# Designing a minibinder for a strand face of mixed charge

How does one small protein satisfy acids, bases and greasy side chains that lie side by side? That is the problem posed by this target, an SHSP domain-containing protein from an unclassified planctomycete. Small heat shock proteins are best known as chaperones that help keep other proteins from clumping.

The site is built mostly from strands. Target residues E50, E54, E97 and D98 bring negative charge, R103, R105 and R112 bring positive charge, and I49, V51 and L109 offer a greasy surface, with Y52 and Y104 adding aromatic rings. A binder must match each patch without putting like charges together.

Target sequence: MTDIMHRVLHSSFSTGQKPPDWVPAVDISEMCDHWEVIVELAGVRHDDIEVYTENRHLTITGWRHDPSSPEKVRLHQMEIEQGQFRRRVLLPAGVDEDAITARYRDGLLRVRIPKH

Starting binder: SDIVVLAIKIELITRPGPNGPELWLRLRMTAEDENGDIIFPSLNAPATPDVDLDALIQRLRARAERAAEEDALANQ

The predicted pose of the binder on its target:
Amino acid sequence: MTDIMHRVLHSSFSTGQKPPDWVPAVDISEMCDHWEVIVELAGVRHDDIEVYTENRHLTITGWRHDPSSPEKVRLHQMEIEQGQFRRRVLLPAGVDEDAITARYRDGLLRVRIPKH
Amino acid sequence: SDIVVLAIKIELITRPGPNGPELWLRLRMTAEDENGDIIFPSLNAPATPDVDLDALIQRLRARAERAAEEDALANQ
């Protein structure tokens, strides 16, 4: 297990902020010249996503609306998490945190973080 | 590659520096490529009196264009 994955788990809950309603799953990969963080955000609209860096942390935050039809008459099972989400990732040494780019398609947010 | 800029957000942020807190700009752009994919380039830069905001915005646009081009090549 990589250092960044251990740091991701600790960083998600260390801010002192109000806890989010849910925490999205992430995969983290290292390439020769950059890191990639992939965030699972199915059903989240792009207008409801914020991605930024602060103090050596990457933060992905936003919210997901109730996906169900407003015409429903009864709930029989409700497992899809909704509401505010937040995930924080402590960035490893040697990255250019001031120049990240992310791409959102098909419910996956792919964040590219260049190495110096 | 053609992109459409949907939004630009500019914030003042404070970062720790060797002589105490320093003011920086955080610029975040939301752009859409030809395939409808959404691209979020971002840039942090010192908030000095001589900062060239137009140049920073053009750097963000160029990053979005490069990201759109790289994805198109990878999908060939």

The binder has three strands followed by a helix. All structures here are computed models, and every shift in binding is a prediction, not a measurement. Each variant is compared with the working design, the best one so far.

## R15Q + F40L

R15, on the binder's strand 1, forms salt bridges with target E97 and D98. F40, on strand 3, packs on target A102 and L109 and pairs with A102 through its backbone. What happens if R15 gives up its charge while F40 becomes a smaller greasy residue?

Predicted affinity stays about the same, so the working design is unchanged. Q15 has no steady contact, while L40 packs on target I49 and keeps the backbone pairing. Leucine is still greasy, which may be why the strand 3 contact survives.

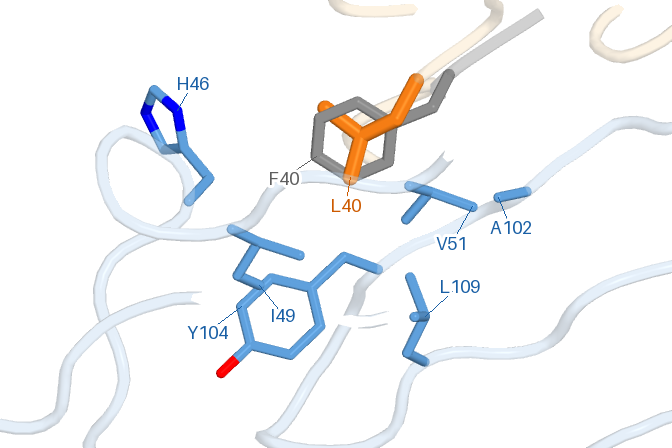
F40L beside target residues H46, I49, V51, A102, Y104 and L109, with the old side chain in gray, the new one in orange and the target in blue. Throughout, dashed lines are the polar contacts of just the one model drawn; the text goes by what most predictions agree on, which may be fewer bonds.

## E11H

E11 sits on strand 1 and has no steady contact with the target. Does it matter if this acid becomes histidine?

It seems to: the change is expected to reduce affinity, and it is not kept. H11 has no steady contact either, so the contacts do not explain the result.

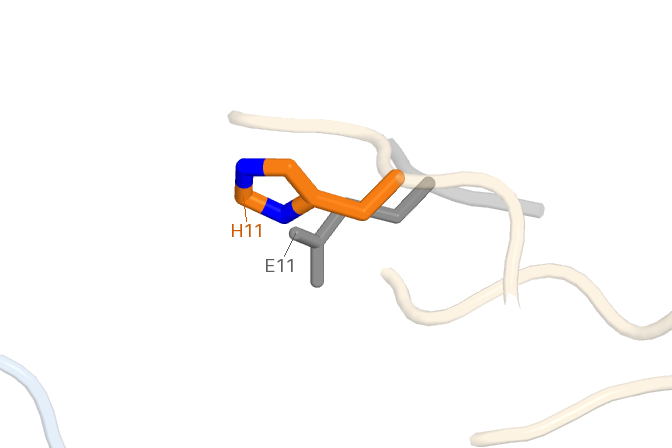
E11H, with no target residue close enough to be drawn.

## I39F + A68D

I39, on strand 3, packs on target R103, and A68, on the helix, only grazes the same arginine. Could a larger aromatic ring at 39 and an acid at 68 grip R103 better?

The pair is expected to reduce affinity, and the working design stands. F39 still packs on R103, but D68 finds no steady partner despite its opposite charge. The contacts give no clear cause, and the two changes cannot be separated.

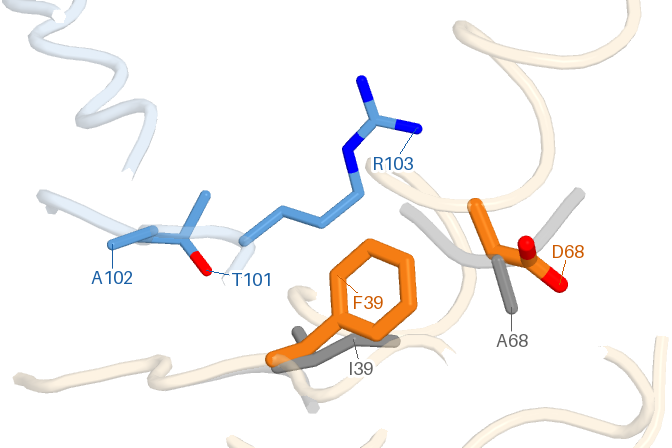
I39F and A68D near target residues T101, A102 and R103.

## R15E + D33N

R15 still has its salt bridges with target E97 and D98, and D33, on strand 2, has one with target R103. What if the first charge is reversed and the second removed?

This variant is expected to reduce affinity by a large margin, so neither change is carried forward. The binder shifts on the target, E15 ends up just brushing E54 and N55, and N33 has no steady contact. A likely reason is charge: E15 faces an acidic neighborhood, and N33 cannot form a salt bridge with R103. Which change costs more is unknown.

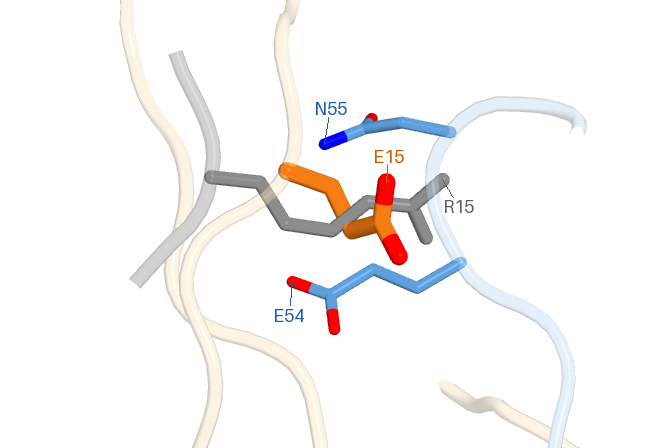
R15E near target residues E54 and N55, with the old binder laid onto the new pose.

## D2L + P41V

D2 lies in a loop away from the target, and P41, on strand 3, makes only slight contact with target I100 and T101. What do two greasier residues do here?

Together they are expected to enhance affinity, and both join the working design. L2 still touches nothing steadily, but V41 packs on T101. Nearby, F40 now also packs on target I49 and V51, and S42 on Y52, though R15 loses its remaining salt bridge. Better greasy packing along strand 3 may explain the gain, but the pair was not split.

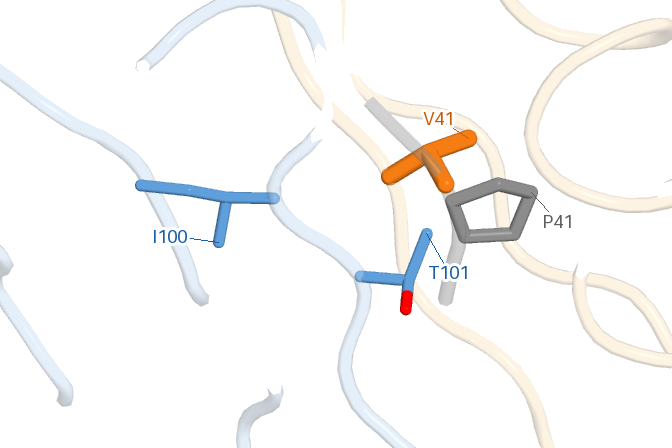
P41V near target residues I100 and T101.

## R26V

R26, on strand 2, packs on target Y52 and forms a salt bridge with E54. Can valine, greasy but short and uncharged, take its place?

The model says no: affinity is expected to fall sharply, and R26 stays. V26 has no steady contact, and neighboring contacts with E50, V51 and Y52 thin out as well. Valine has neither the charge to pair with E54 nor the length of arginine, which probably accounts for the loss.

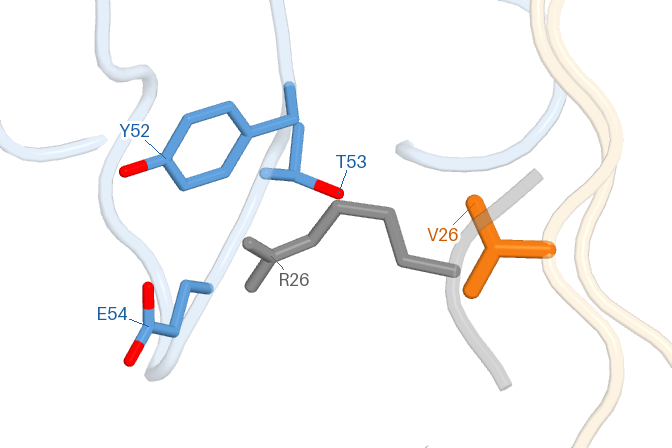
R26V near target residues Y52, T53 and E54.

## R15H

In the current working design, R15 no longer has a steady partner on the target. Does histidine do any better at this strand 1 position?

It is expected to enhance affinity, and H15 enters the working design. This change was made alone, so the credit is its own. Yet H15 has no steady contact either, and the model offers no visible reason.

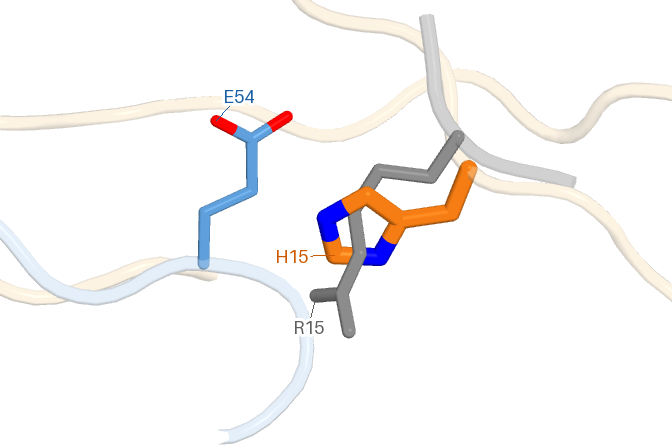
R15H near target residue E54.

## D37I + I38V

Both residues are on strand 3. D37 packs on target R103 and R105 and forms salt bridges with them, while I38 packs on H46 and pairs with Y104 through its backbone. What follows when the acid turns greasy and its neighbor gets slightly smaller?

Little changes overall: predicted affinity is about level, and the working design stays put. I37 still packs on both arginines without the salt bridges, and V38 keeps all of I38's contacts. The binder's E70 picks up a salt bridge with R103 as D33 loses one, so charge pairing elsewhere may partly cover for D37.

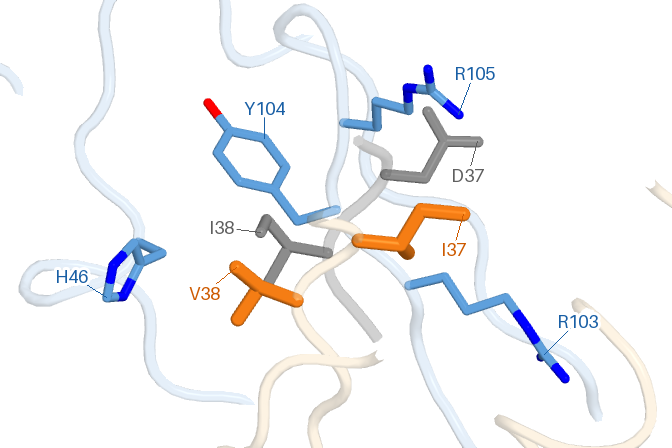
D37I and I38V near target residues H46, R103, Y104 and R105.

## R26N + D71W

R26 holds target Y52 and E54 as before, and D71, on the helix, packs on target R103. Would a shorter polar residue at 26 and a large aromatic one at 71 serve as well?

The combination is expected to reduce affinity and is set aside. N26 only skims Y52 and T53, while W71 still packs on R103. Asparagine is polar but uncharged, so it cannot replace the salt bridge with E54. That probably contributes, although W71's share is unknown.

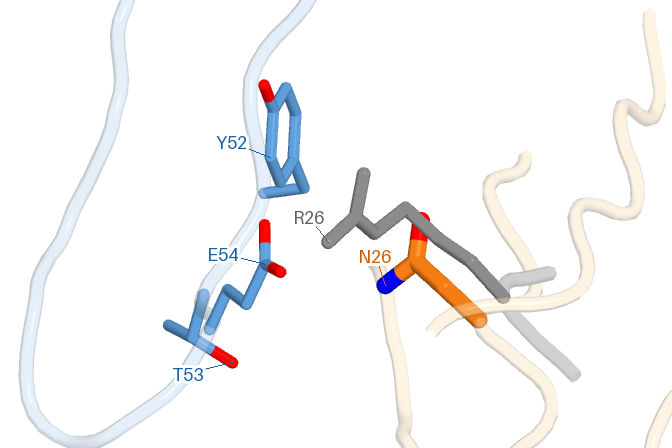
R26N near target residues Y52, T53 and E54.

## I38L + F40A

I38 packs on target H46 and pairs with Y104. F40 now packs on H46, I49, V51, A102 and L109, and its backbone pairs with A102. How much of that greasy contact can be trimmed or reshaped?

Too much is lost here, it seems: the variant is expected to reduce affinity greatly, and the working design keeps I38 and F40. The model finds no bound arrangement it can trust, so new contacts cannot be read. Alanine is far too small to fill phenylalanine's space, a plausible cause, but I38L may also play a part.

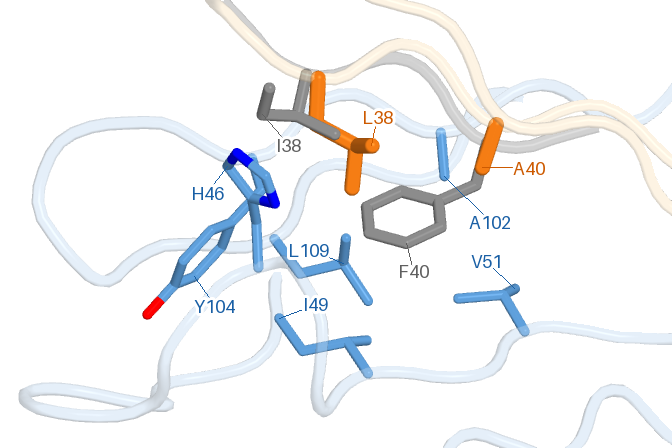
F40A and I38L near target residues H46, I49, V51, A102, Y104 and L109.

## D71T

D71 packs on target R103 from the helix. Can threonine, polar but uncharged, do the same job?

Apparently so, since predicted affinity barely moves, and the working design keeps D71. T71 packs on R103 and adds a hydrogen bond to it. That polar contact may make up for the missing negative charge.

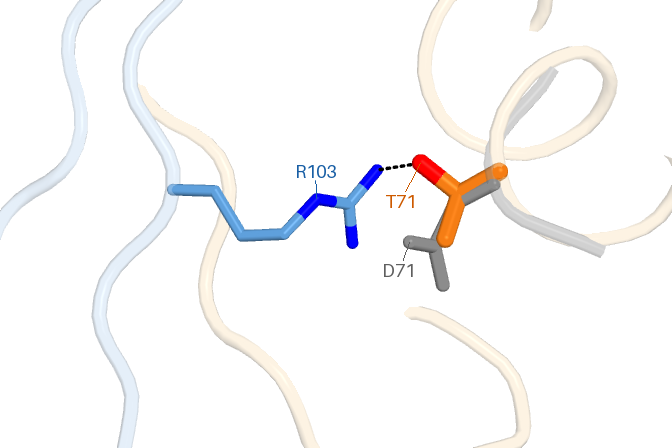
D71T near target residue R103.

## R28L + A67S

R28, on strand 2, packs on target E50 and Y52 and forms a salt bridge with E50. A67, on the helix, packs on T101, and its backbone hydrogen-bonds to R103. What if the arginine becomes greasy and the alanine gains a hydroxyl?

The pair is expected to enhance affinity, and both changes are carried forward. L28 loses the salt bridge but still packs on E50 and Y52, while S67 packs on T101 and hydrogen-bonds to R103. Leucine's greasy contact with Y52 may outweigh the lost charge pair, but S67 could equally be the source.

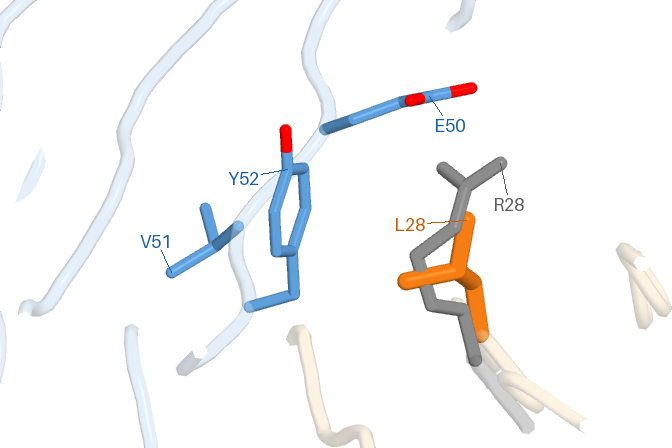
R28L near target residues E50, V51 and Y52.

## L6Y + R26G

L6, on strand 1, just reaches target H46, while R26 still packs on Y52 and pairs with E54. What if the first becomes aromatic and the second loses its side chain?

Affinity is expected to drop heavily, and the working design is kept. Y6 touches H46 as lightly as L6 did, and G26 makes no steady contact. With no side chain, glycine can neither pack on Y52 nor pair with E54, the likelier cause, though L6Y was not tested alone.

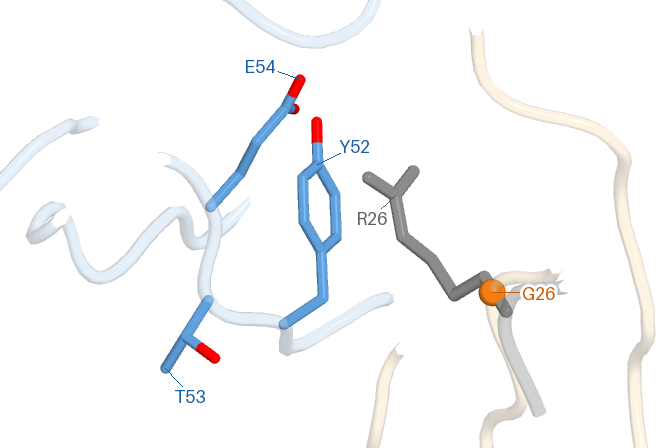
R26G near target residues Y52, T53 and E54.

## F40Y

F40 packs on target H46, I49, V51, Y104 and L109, with its backbone paired to A102. Is there room, and use, for a hydroxyl on the ring?

There is room, but no clear benefit: predicted affinity is about even, and F40 remains. Y40 keeps the packing and adds a hydrogen bond to the backbone of H46. Both side chains are large and aromatic, which may be why they rank alike.

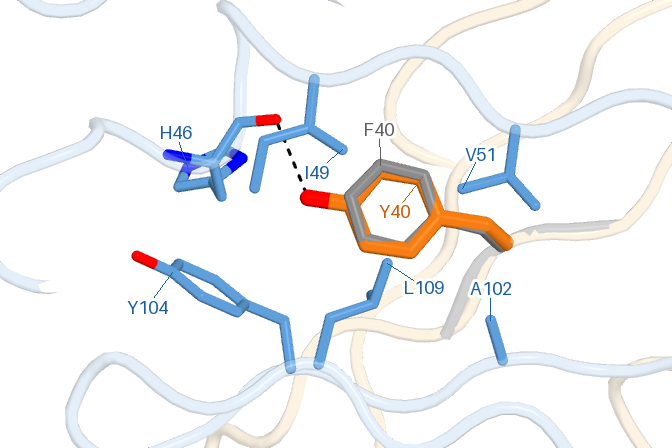
F40Y near target residues H46, I49, V51, A102, Y104 and L109.

## E70D

E70, on the helix, makes marginal contact with target R112. Does the shorter acid matter?

Hardly, as predicted affinity is essentially unchanged, and E70 stays. D70 has no steady contact with the target. Since E70 was touching so little, there was probably little to lose.

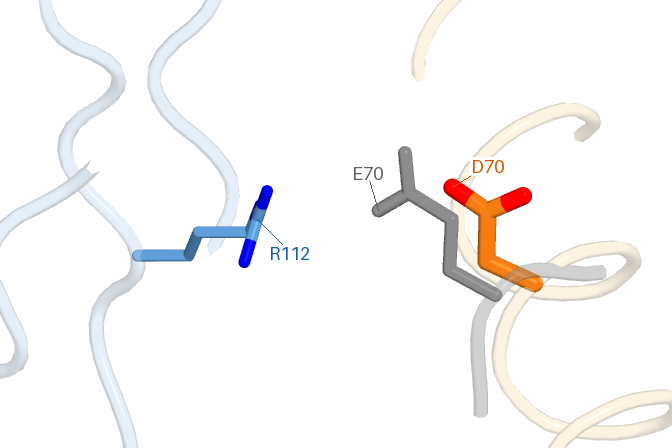
E70D near target residue R112.

## R26F + S67T

R26 packs on Y52 and pairs with E54, while S67 packs on T101 and hydrogen-bonds to R103. Could a large aromatic residue at 26 and a slightly bulkier hydroxyl residue at 67 work instead?

The pair is expected to reduce affinity severely, so R26 and S67 stay. No trustworthy bound arrangement emerges, which leaves the new contacts unknown. Phenylalanine is large but cannot pair with E54, a probable factor, while the effect of S67T remains unclear.

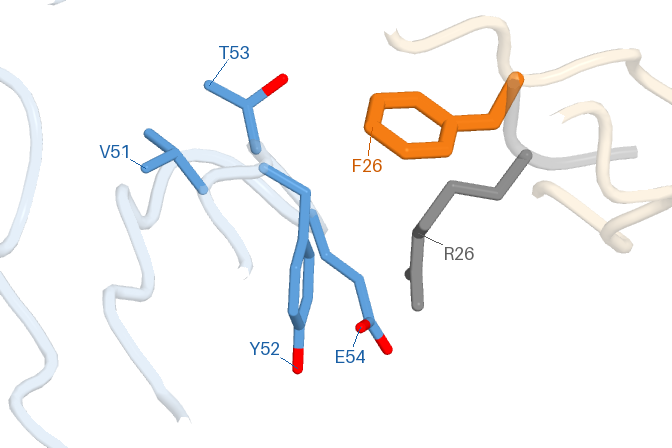
R26F near target residues V51, Y52, T53 and E54.

## The final design

The best design overall carries D2L, R15H, R28L, P41V and A67S, and is expected to bind far more tightly than the starting binder. Whether it truly binds is unknown.

Final binder: SLIVVLAIKIELITHPGPNGPELWLRLLMTAEDENGDIIFVSLNAPATPDVDLDALIQRLRARAERSAEEDALANQ

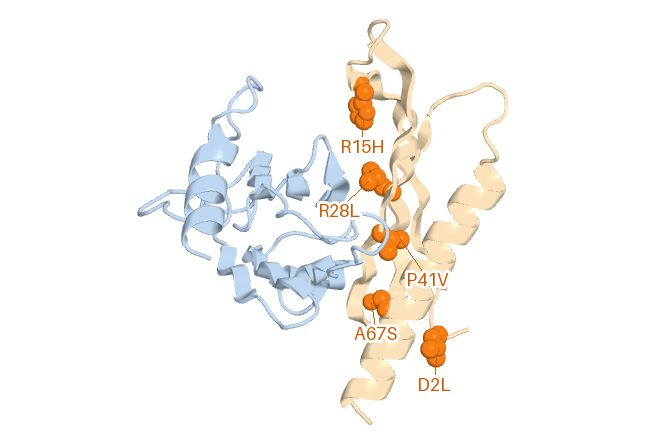
The whole final complex, with the target in pale blue, the binder in pale orange and the side chains that differ from the start as orange spheres.

## What this target wants from a binder

The predictions favor a long, positively charged side chain at 26, where arginine packs on target Y52 and pairs with E54. Valine alone is costly there, and asparagine, glycine and phenylalanine all rank lower in combination with other changes.

At 40, they favor a large greasy residue facing I49, V51 and L109. Phenylalanine and tyrosine rank alike, leucine held up alongside R15Q, and alanine failed alongside I38L. At 38, isoleucine packs on H46, and valine appears tolerable. Valine at 41 and leucine at 28 look helpful, but each arrived with a partner.

Facing R103, acids at 33, 37 and 71 are a sensible match, though not a strict demand: threonine does as well at 71, and isoleucine at 37 was tolerated alongside I38V. Serine at 67 adds a polar contact to the same arginine, its own benefit unproven.

The main thing to avoid is losing the arginine at 26. It also seems wise not to place an acid at 15, near the target's own acids, or to shrink residue 40 to alanine, though both warnings come from paired changes. Finally, positions 11 and 15 show that a residue without steady contacts can still shift the prediction, for reasons these models do not reveal.